A valine on one helix of the Mur ligase family protein from Microbacterium lacticum gave this binding site its character: in the starting complex, it lay among aromatic side chains of the binder, a 114-residue nanobody. The surrounding target surface was largely helical and nonpolar, bordered by a short stretch of strand.

The target sequence was: ADEVGAPSPHASVCLNLADDHLQWHGSARAYRDAKAVVYRNTRVACVYNKADIATRQMVEEADVVEGCRAIGFDLGVPGPSDLGIVDGILVDRAFVEDRHRSALELTTLDELASVGLAAPHMVANILAASALARSLDVSPGA

The starting nanobody sequence was: QVQLVESGGGLVQAGGSLRLSCAASGSLESFIILGWYRQAPGKQRELVAAILGAVLTFYADSVKGRFTLSRDNAKNTVYLQMNSLKPEDTAVYYCNVHVNRFYWGQGTQVTVSS

Folding the sequences together gives this model.
């Protein structure tokens, strides 16, 4: 409904729901609704943190372009449409052709540790950023 | 494999600016992680700034507000704009990228004199 003149991102993510000052919005609900605007009009992938139920709810309620997928991430073993970690390996199970049987290896916790990026919050951010990067391959035929 | 070439280092007075460049032999859109690190004499190498995917940028607290990452995907080059430089910013600066593993450049020296 707002497509003319409004942003319509390829993919979107809300990474840190609790990092803003709640008093600017008057309530936790109003704050959450303001942050949920990041998902509006997304075309391909809405990326959410599975450990943060509020971001899942934002994605479920978002007014997006038809066909946009919900893509989850956390530090656990990924299901279909998720990114996650298996035996210390960060994997993409969301953007592979046979996501019920396969996953793409992104990097490892050991590799991240070698460059100082292995703290849990940084690993979560890397999974989210990987989801955004991998979503760019979702329309090669266009 | 991936080759990285840093440039733009040099000697600058405190308060000055430098722009570091890191030219990559592959498409920047293929890299999940791009980063700048620095190592001062006698110190451990530390993360300065990183681009995670297309949109997430991290800066160490010591450089926030003074350093800015940017990239030019057409030139496969990432930049670190360094403003308001201080003597403690003196170090060898390295870029790295992750494709299937981390690849490092050879480093470029930045020296900030008082």
């Amino acid at each position: 409904a707002d497509e003319v003149g409004a942003p319509s991102p390829h993919a979107s993510v809300c990474l840190n729901l609790a990092d803003d000052h709640l008093q600017w919005h008057g309530s936790a609900r109003a704050y959450r609704d303001a942050k949920a605007v990041v998902y509006r009009n997304t075309r391909v992938a809405c990326v959410y943190n599975k450990a943060d139920i509020a971001t899942r709810q934002m994605v479920e309620e978002a007014d997006v372009v038809e066909g946009c997928r919900a893509i989850g991430f956390d530090l656990g073993v990924p299901g279909p449409s998720d990114l996650g970690i298996v035996d210390g390996i960060l994997v993409d199970r969301a953007f592979v052709e046979d996501r019920h049987r396969s996953a793409l290896e992104l990097t490892t916790l050991d590799e991240l540790a070698s460059v100082g990026l292995a703290a849990p919050h940084m690993v979560a951010n890397i999974l989210a950023a990987s989801a955004l990067a991998r979503s760019l391959d979702v329309s090669p035929g266009a | 494999q991936v080759q990285l070439v840093e440039s733009g280092g040099g000697l600058v007075q405190a308060g000055g600016s430098l722009r570091l460049s890191c030219a990559a032999s592959g498409s920047l859109e293929s890299f999940i992680i791009l980063g700048w690190y620095r190592q001062a004499p006698g110190k451990q190498r530390e993360l300065v700034a990183a681009i995670l995917g297309a949109v997430l940028t991290f800066y160490a607290d010591s450089v926030k507000g003074r350093f800015t990452l940017s990239r030019d995907n057409a030139k496969n080059t990432v930049y670190l704009q360094m403003n308001s430089l201080k003597p403690e910013d003196t170090a060898v600066y390295y870029c790295n990228v992750h494709v299937n593993r981390f690849y490092w450049g050879q480093g470029t020296q930045v020296t900030v004199s008082s």

All structures and judgments of binding reported here were predicted, and none was measured. Residues are numbered sequentially along each chain, not by an antibody scheme.

That valine, target Val115, was met by binder Tyr37 and Trp104 from the framework and Phe102 from CDR3. CDR2 covered the target helix running from Met122 to Ala129, while CDR1 reached target Leu106, Leu117 and Ile126. Each mutant was compared with the working design, the best sequence found up to that point.

## F102L

The F102L mutant was predicted to bind more weakly than the starting design. Binder Phe102 had rested against target Glu111, Leu112 and Val115, and with leucine in its place the nanobody could not be positioned reliably. Since leucine is also nonpolar, the result suggested that hydrophobicity alone could not replace the broad, flat ring.

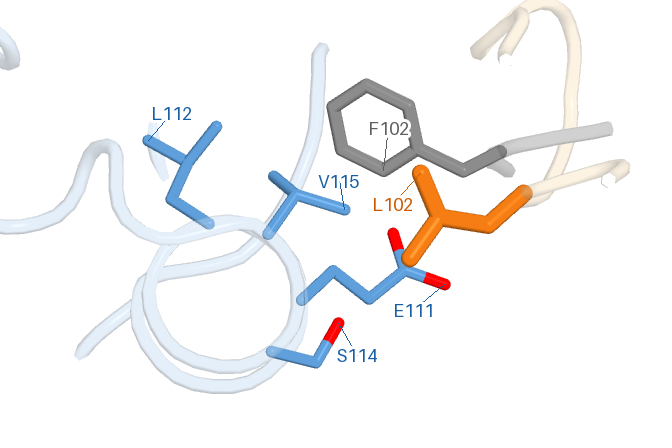
F102L is shown with the old side chain in gray, the new one in orange, and target Glu111, Leu112, Ser114 and Val115 in blue. Only one of the repeated predictions is pictured each time, with dashes for its possible hydrogen bonds; only those that persist from model to model count as bonds in the text.

## N96V

With N96V, the modelled complex remained about as stable as before. Binder Asn96, at the base of CDR3, had only grazed target Val115, and valine made no lasting contact. Binder Ile33 lost its packing on target Leu117 and Ile126, as did binder Leu52 on Ile126, without evident cost. Asparagine was retained.

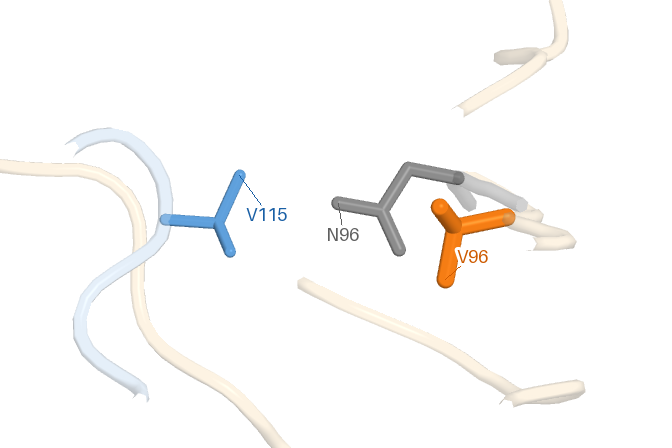
N96V is shown beside target Val115.

## L52H

The predicted affinity of the L52H mutant was far lower than that of the working design. Binder Leu52 in CDR2 had packed against target Asn125 and Ile126, whereas histidine left no dependable binding arrangement. Its polar ring was probably a poor partner for the hydrocarbon surface around Ile126.

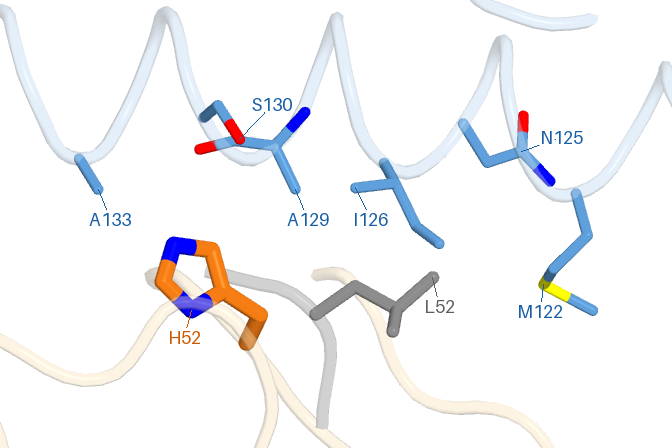
L52H is laid onto the earlier design's pose, with target Met122, Asn125, Ile126, Ala129, Ser130 and Ala133.

## L52F

The L52F mutant was expected to show stronger binding, and it became the working design. Phenylalanine kept leucine's contacts with target Asn125 and Ile126 and extended to Leu117 and Met122, although binder His98 lost its packing on target Thr107. A larger, wholly nonpolar ring appeared to fill this hollow more completely, without histidine's cost of burying nitrogen atoms.

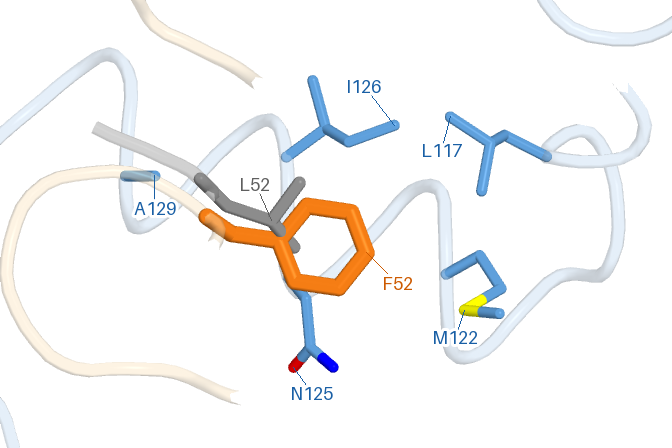
L52F is shown among target Leu117, Met122, Asn125, Ile126 and Ala129.

## F102A

Owing to F102A, the modelled complex weakened. Where the binder's ring had covered target Glu111, Leu112 and Val115, the alanine methyl group merely brushed Glu111 and Val115. The nanobody still found a defined position, and the missing packing was the likely cause of the decline.

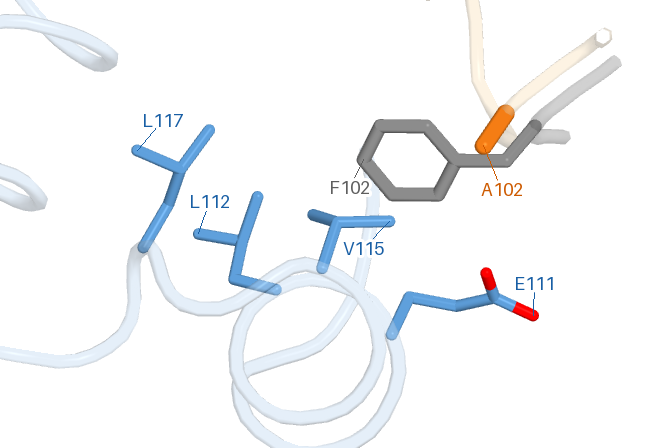
F102A is shown with target Glu111, Leu112, Val115 and Leu117.

## F102E

For the F102E mutant, computed affinity fell far below that of the working design. The packing of binder Phe102 on target Glu111, Leu112 and Val115 gave way to a complex with no settled geometry. Besides removing the ring, glutamate would presumably have put a negative charge beside nonpolar side chains and near the like charge of Glu111.

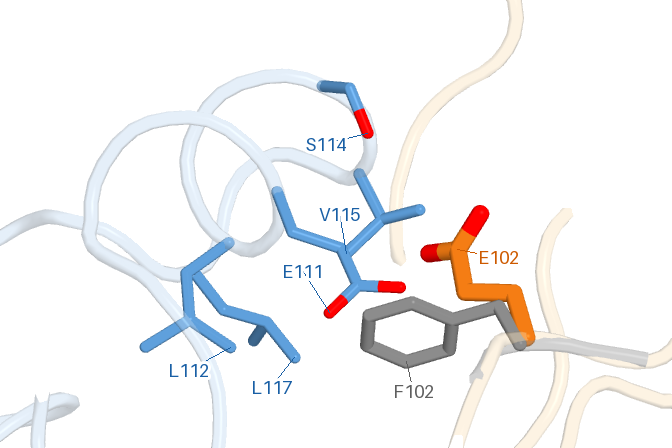
F102E is laid onto the earlier design's pose, with target Glu111, Leu112, Ser114, Val115 and Leu117.

## F58Y

The F58Y mutant was predicted to bind on par with the working design. Both rings at this CDR2 position lay against target Met122, whose flexible, sulfur-containing side chain generally pairs well with aromatics. The added hydroxyl seemed neither to help nor to interfere, and the binder kept Phe58.

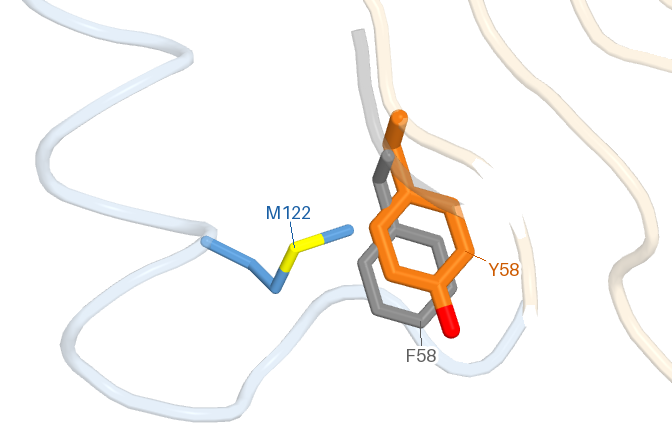
F58Y is shown against target Met122.

## R101K and F102Y

With R101K and F102Y together, the modelled complex weakened greatly. In CDR3, Arg101 had made only glancing contact with target Glu111, while Phe102 had packed on Glu111, Leu112 and Val115; the double mutant could not be placed with confidence. A poorly accommodated tyrosine hydroxyl was one plausible cause, but neither mutation was examined alone.

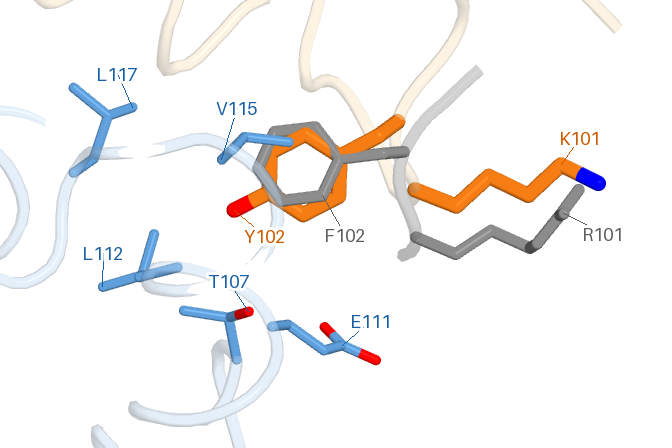
R101K and F102Y are shown with target Thr107, Glu111, Leu112, Val115 and Leu117.

## F52Y and F102I

The mutant combining F52Y and F102I had a much lower predicted affinity than the working design. Binder Phe52 had contacted target Leu117, Met122, Asn125 and Ile126, and binder Phe102 the helix bearing Val115. No credible arrangement emerged once both were changed. Either a hydroxyl in the first patch or the loss of a ring from the second could have been responsible.

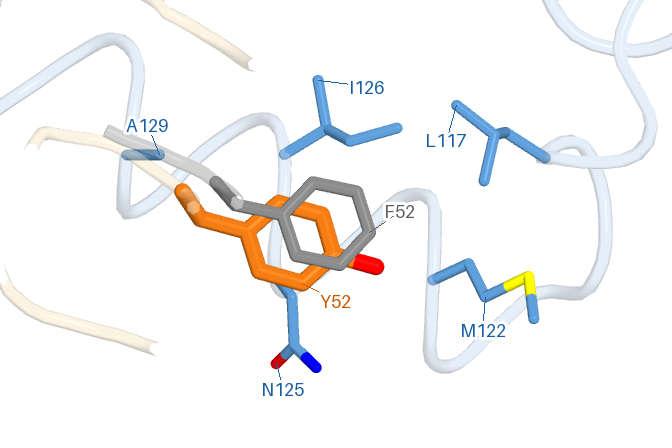
F52Y is shown with target Leu117, Met122, Asn125, Ile126 and Ala129.

## G53L

The G53L mutant was expected to bind less well than the working design. Binder Gly53 in CDR2 had scarcely reached target Ala129. Leucine packed on Ala129, Ser130 and Ala133, and binder Val55 also gained contact with Ala129, but the nanobody shifted on the target. The bulky side chain may have made these contacts at the expense of the overall fit.

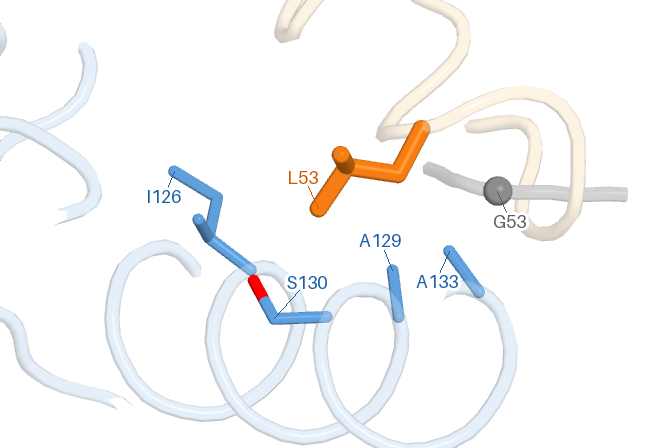
G53L is shown facing target Ile126, Ala129, Ser130 and Ala133.

## I33W

As a result of I33W, the computed complex weakened. Binder Ile33 in CDR1 had sat against target Leu117 and Ile126, and the tryptophan mutant had no well-defined binding mode. Binder Phe52 already leaned on the same target residues, so there was probably too little room for an indole ring.

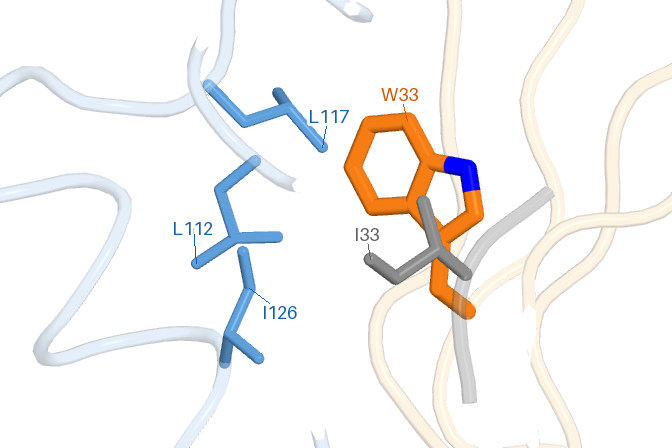
I33W is shown with target Leu112, Leu117 and Ile126.

## G53A

The predicted affinity of the G53A mutant was about the same as that of the working design. Alanine turned glycine's marginal contact with target Ala129 into packing. Contacts were also gained between binder Ile32 and target Leu106, binder Val55 and target Leu132, and binder His98 and target Thr107. Why these brought no clear benefit was not apparent, and the working design kept glycine.

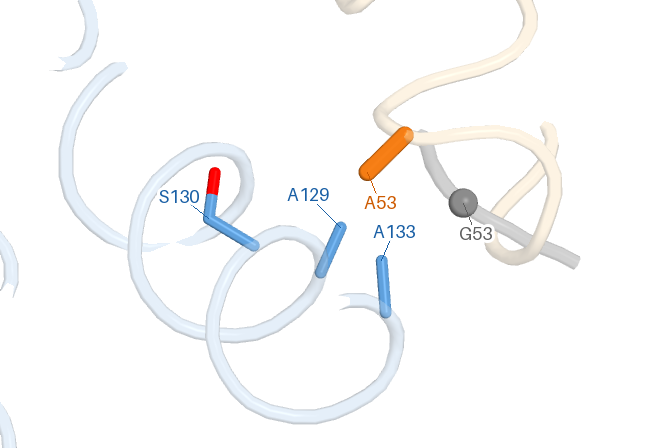
G53A is shown facing target Ala129, Ser130 and Ala133.

## F58L

Weaker binding than the working design was predicted for the F58L mutant. Leucine still touched target Met122, as phenylalanine had, and binder Val55 gained contact with target Leu132, so the contacts alone did not explain the decline. Taken with the tolerance for tyrosine, it suggested that an aromatic face suited the methionine better than a branched aliphatic chain.

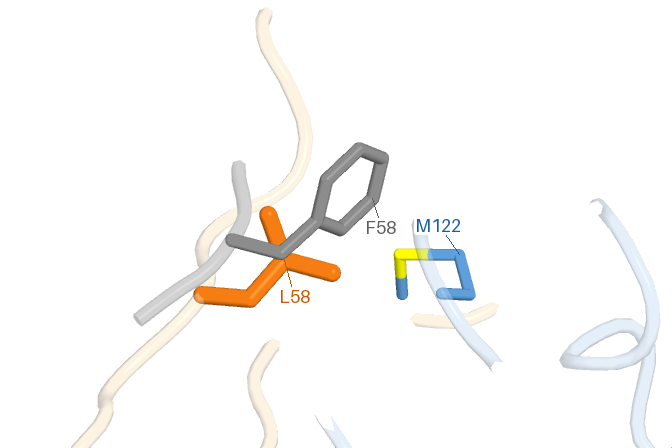
F58L is shown against target Met122.

## F102L in the presence of Phe52

When F102L was introduced into the design carrying Phe52, the modelled complex weakened sharply. As before, replacing the ring that lay on target Glu111, Leu112 and Val115 left the nanobody's position uncertain. Leucine fared worse than the smaller alanine had in this same design, which implied that shape mattered as well as lost volume.

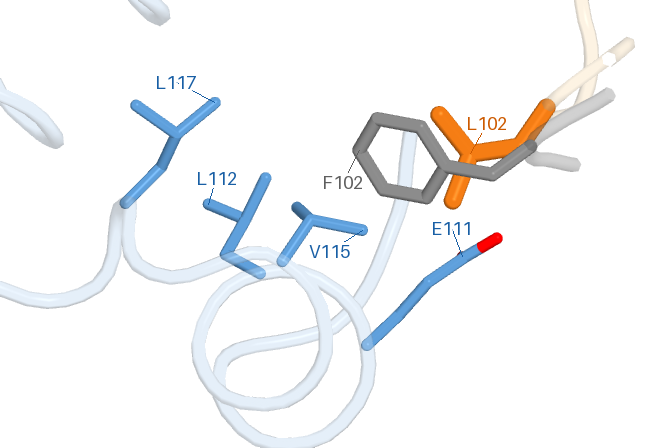
F102L is shown with target Glu111, Leu112, Val115 and Leu117.

## N96W

The computed affinity of the N96W mutant was far below that of the working design. Binder Asn96 had been only just within reach of target Val115, and tryptophan yielded no trustworthy complex. Because valine had been tolerated here, the likely problem was bulk, in a space already bordered by the binder's aromatic residues.

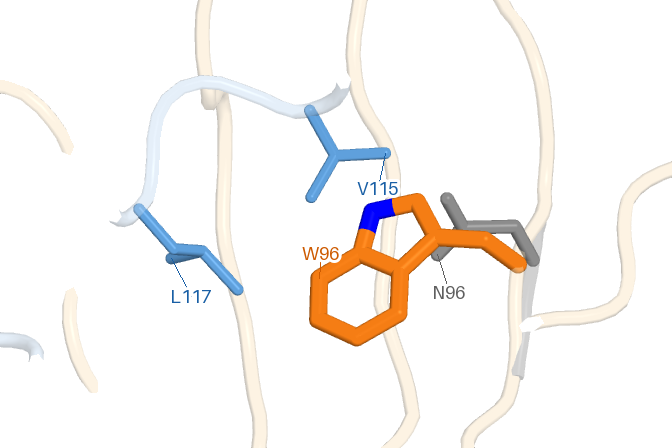
N96W is shown beside target Val115 and Leu117.

## I32L and N100G

The mutant carrying I32L and N100G was predicted to bind more strongly, and both mutations entered the working design. In the preceding design, binder Ile32 of CDR1 had only skimmed target Ile126, Ala129 and Ser130; leucine instead packed on the strand residues Leu106 and Thr107. Position 100 in CDR3 made no persistent contact as either asparagine or glycine. Elsewhere, binder Val55 gained packing on target Ala129 and Leu132, and binder His98 on target Thr107. Leucine may have fitted the strand better, or glycine may have relaxed CDR3, but their contributions could not be separated.

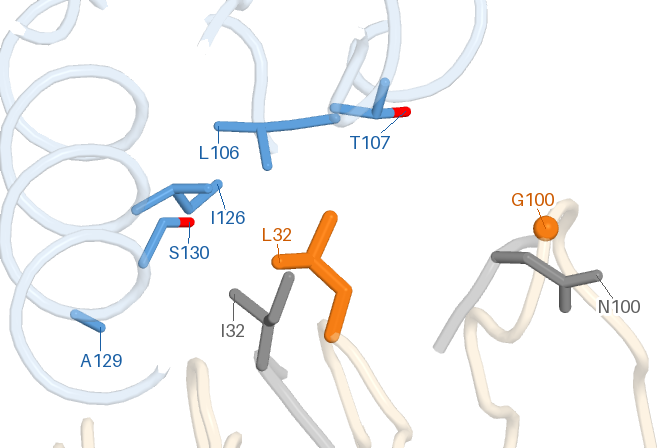
I32L and N100G are shown with target Leu106, Thr107, Ile126, Ala129 and Ser130.

## G53A in the presence of Leu32 and Gly100

Owing to G53A, the modelled complex now strengthened, and the mutation was kept. Binder Gly53 had lightly touched target Ala129 and Ala133, whereas alanine settled against Ala129; binder Ile33 meanwhile lost its packing on target Ile126. A methyl group seemed to fit a gap too narrow for leucine. Since the same mutation had earlier been neutral, its benefit apparently depended on the accompanying changes in CDR1 and CDR3.

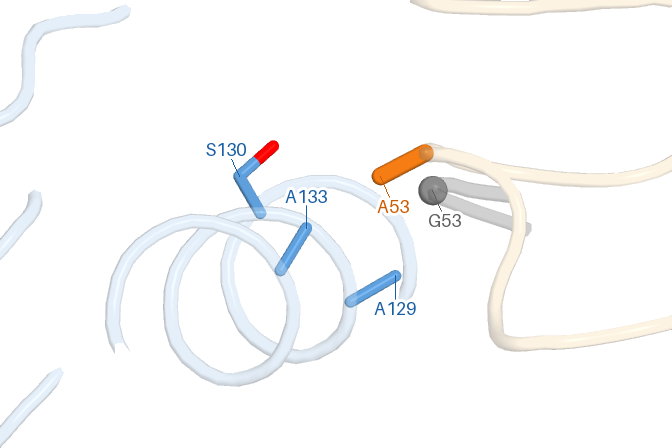
G53A is shown with target Ala129, Ser130 and Ala133.

## The resulting design and the preferences of the site

The best design overall carried I32L, L52F, G53A and N100G. It was predicted to bind far better than the starting nanobody, although its interface was modelled with only moderate confidence.

Its sequence was: QVQLVESGGGLVQAGGSLRLSCAASGSLESFLILGWYRQAPGKQRELVAAIFAAVLTFYADSVKGRFTLSRDNAKNTVYLQMNSLKPEDTAVYYCNVHVGRFYWGQGTQVTVSS

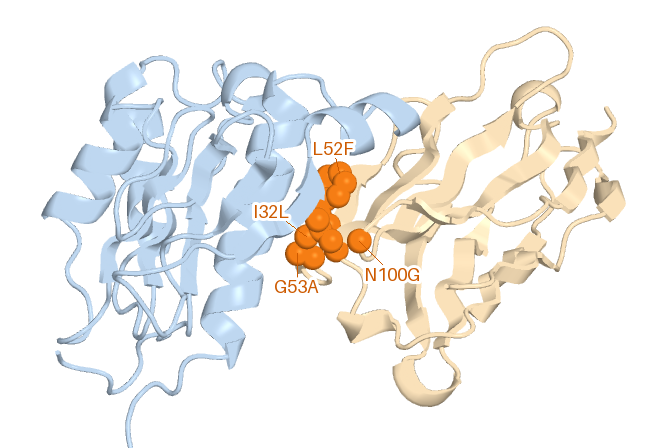
The whole final complex is shown with the target in pale blue, the binder in pale orange, and the side chains that differ from the start as orange spheres.

Above all, the predictions favored phenylalanine at binder positions 52 and 102. Phe52 lay among target Leu117, Met122, Asn125 and Ile126. Phe102 covered target Glu111, Leu112 and Val115, with a backbone hydrogen bond to Glu111, and every mutant that replaced it fared worse. Binder position 58 also preferred an aromatic ring, either phenylalanine or tyrosine, against target Met122.

Around these rings, the favored binder residues were aliphatic: a small alanine at 53 facing target Ala129, isoleucine at 33 on target Leu117, and leucine at 32, introduced together with Gly100, on the target strand. Binder Val55 and Leu56 added packing around target Ala129, and binder Trp104 on target Val115. Binder Tyr37 hydrogen-bonded to the backbone of target Val115, and binder His98 to target Thr107. These supporting residues, from Val55 onward in this account, were never varied, so their preferences remained untested.

The predictions disfavored histidine at binder position 52, charged or aliphatic replacements at 102, leucine at 58, and bulky side chains at 33, 53 and 96. Tyrosine at 52 or 102 was also suspect, though seen only in double mutants. On the whole, they favored nonpolar rings on the target's hydrophobic patches and compact side chains where the two proteins already lay close.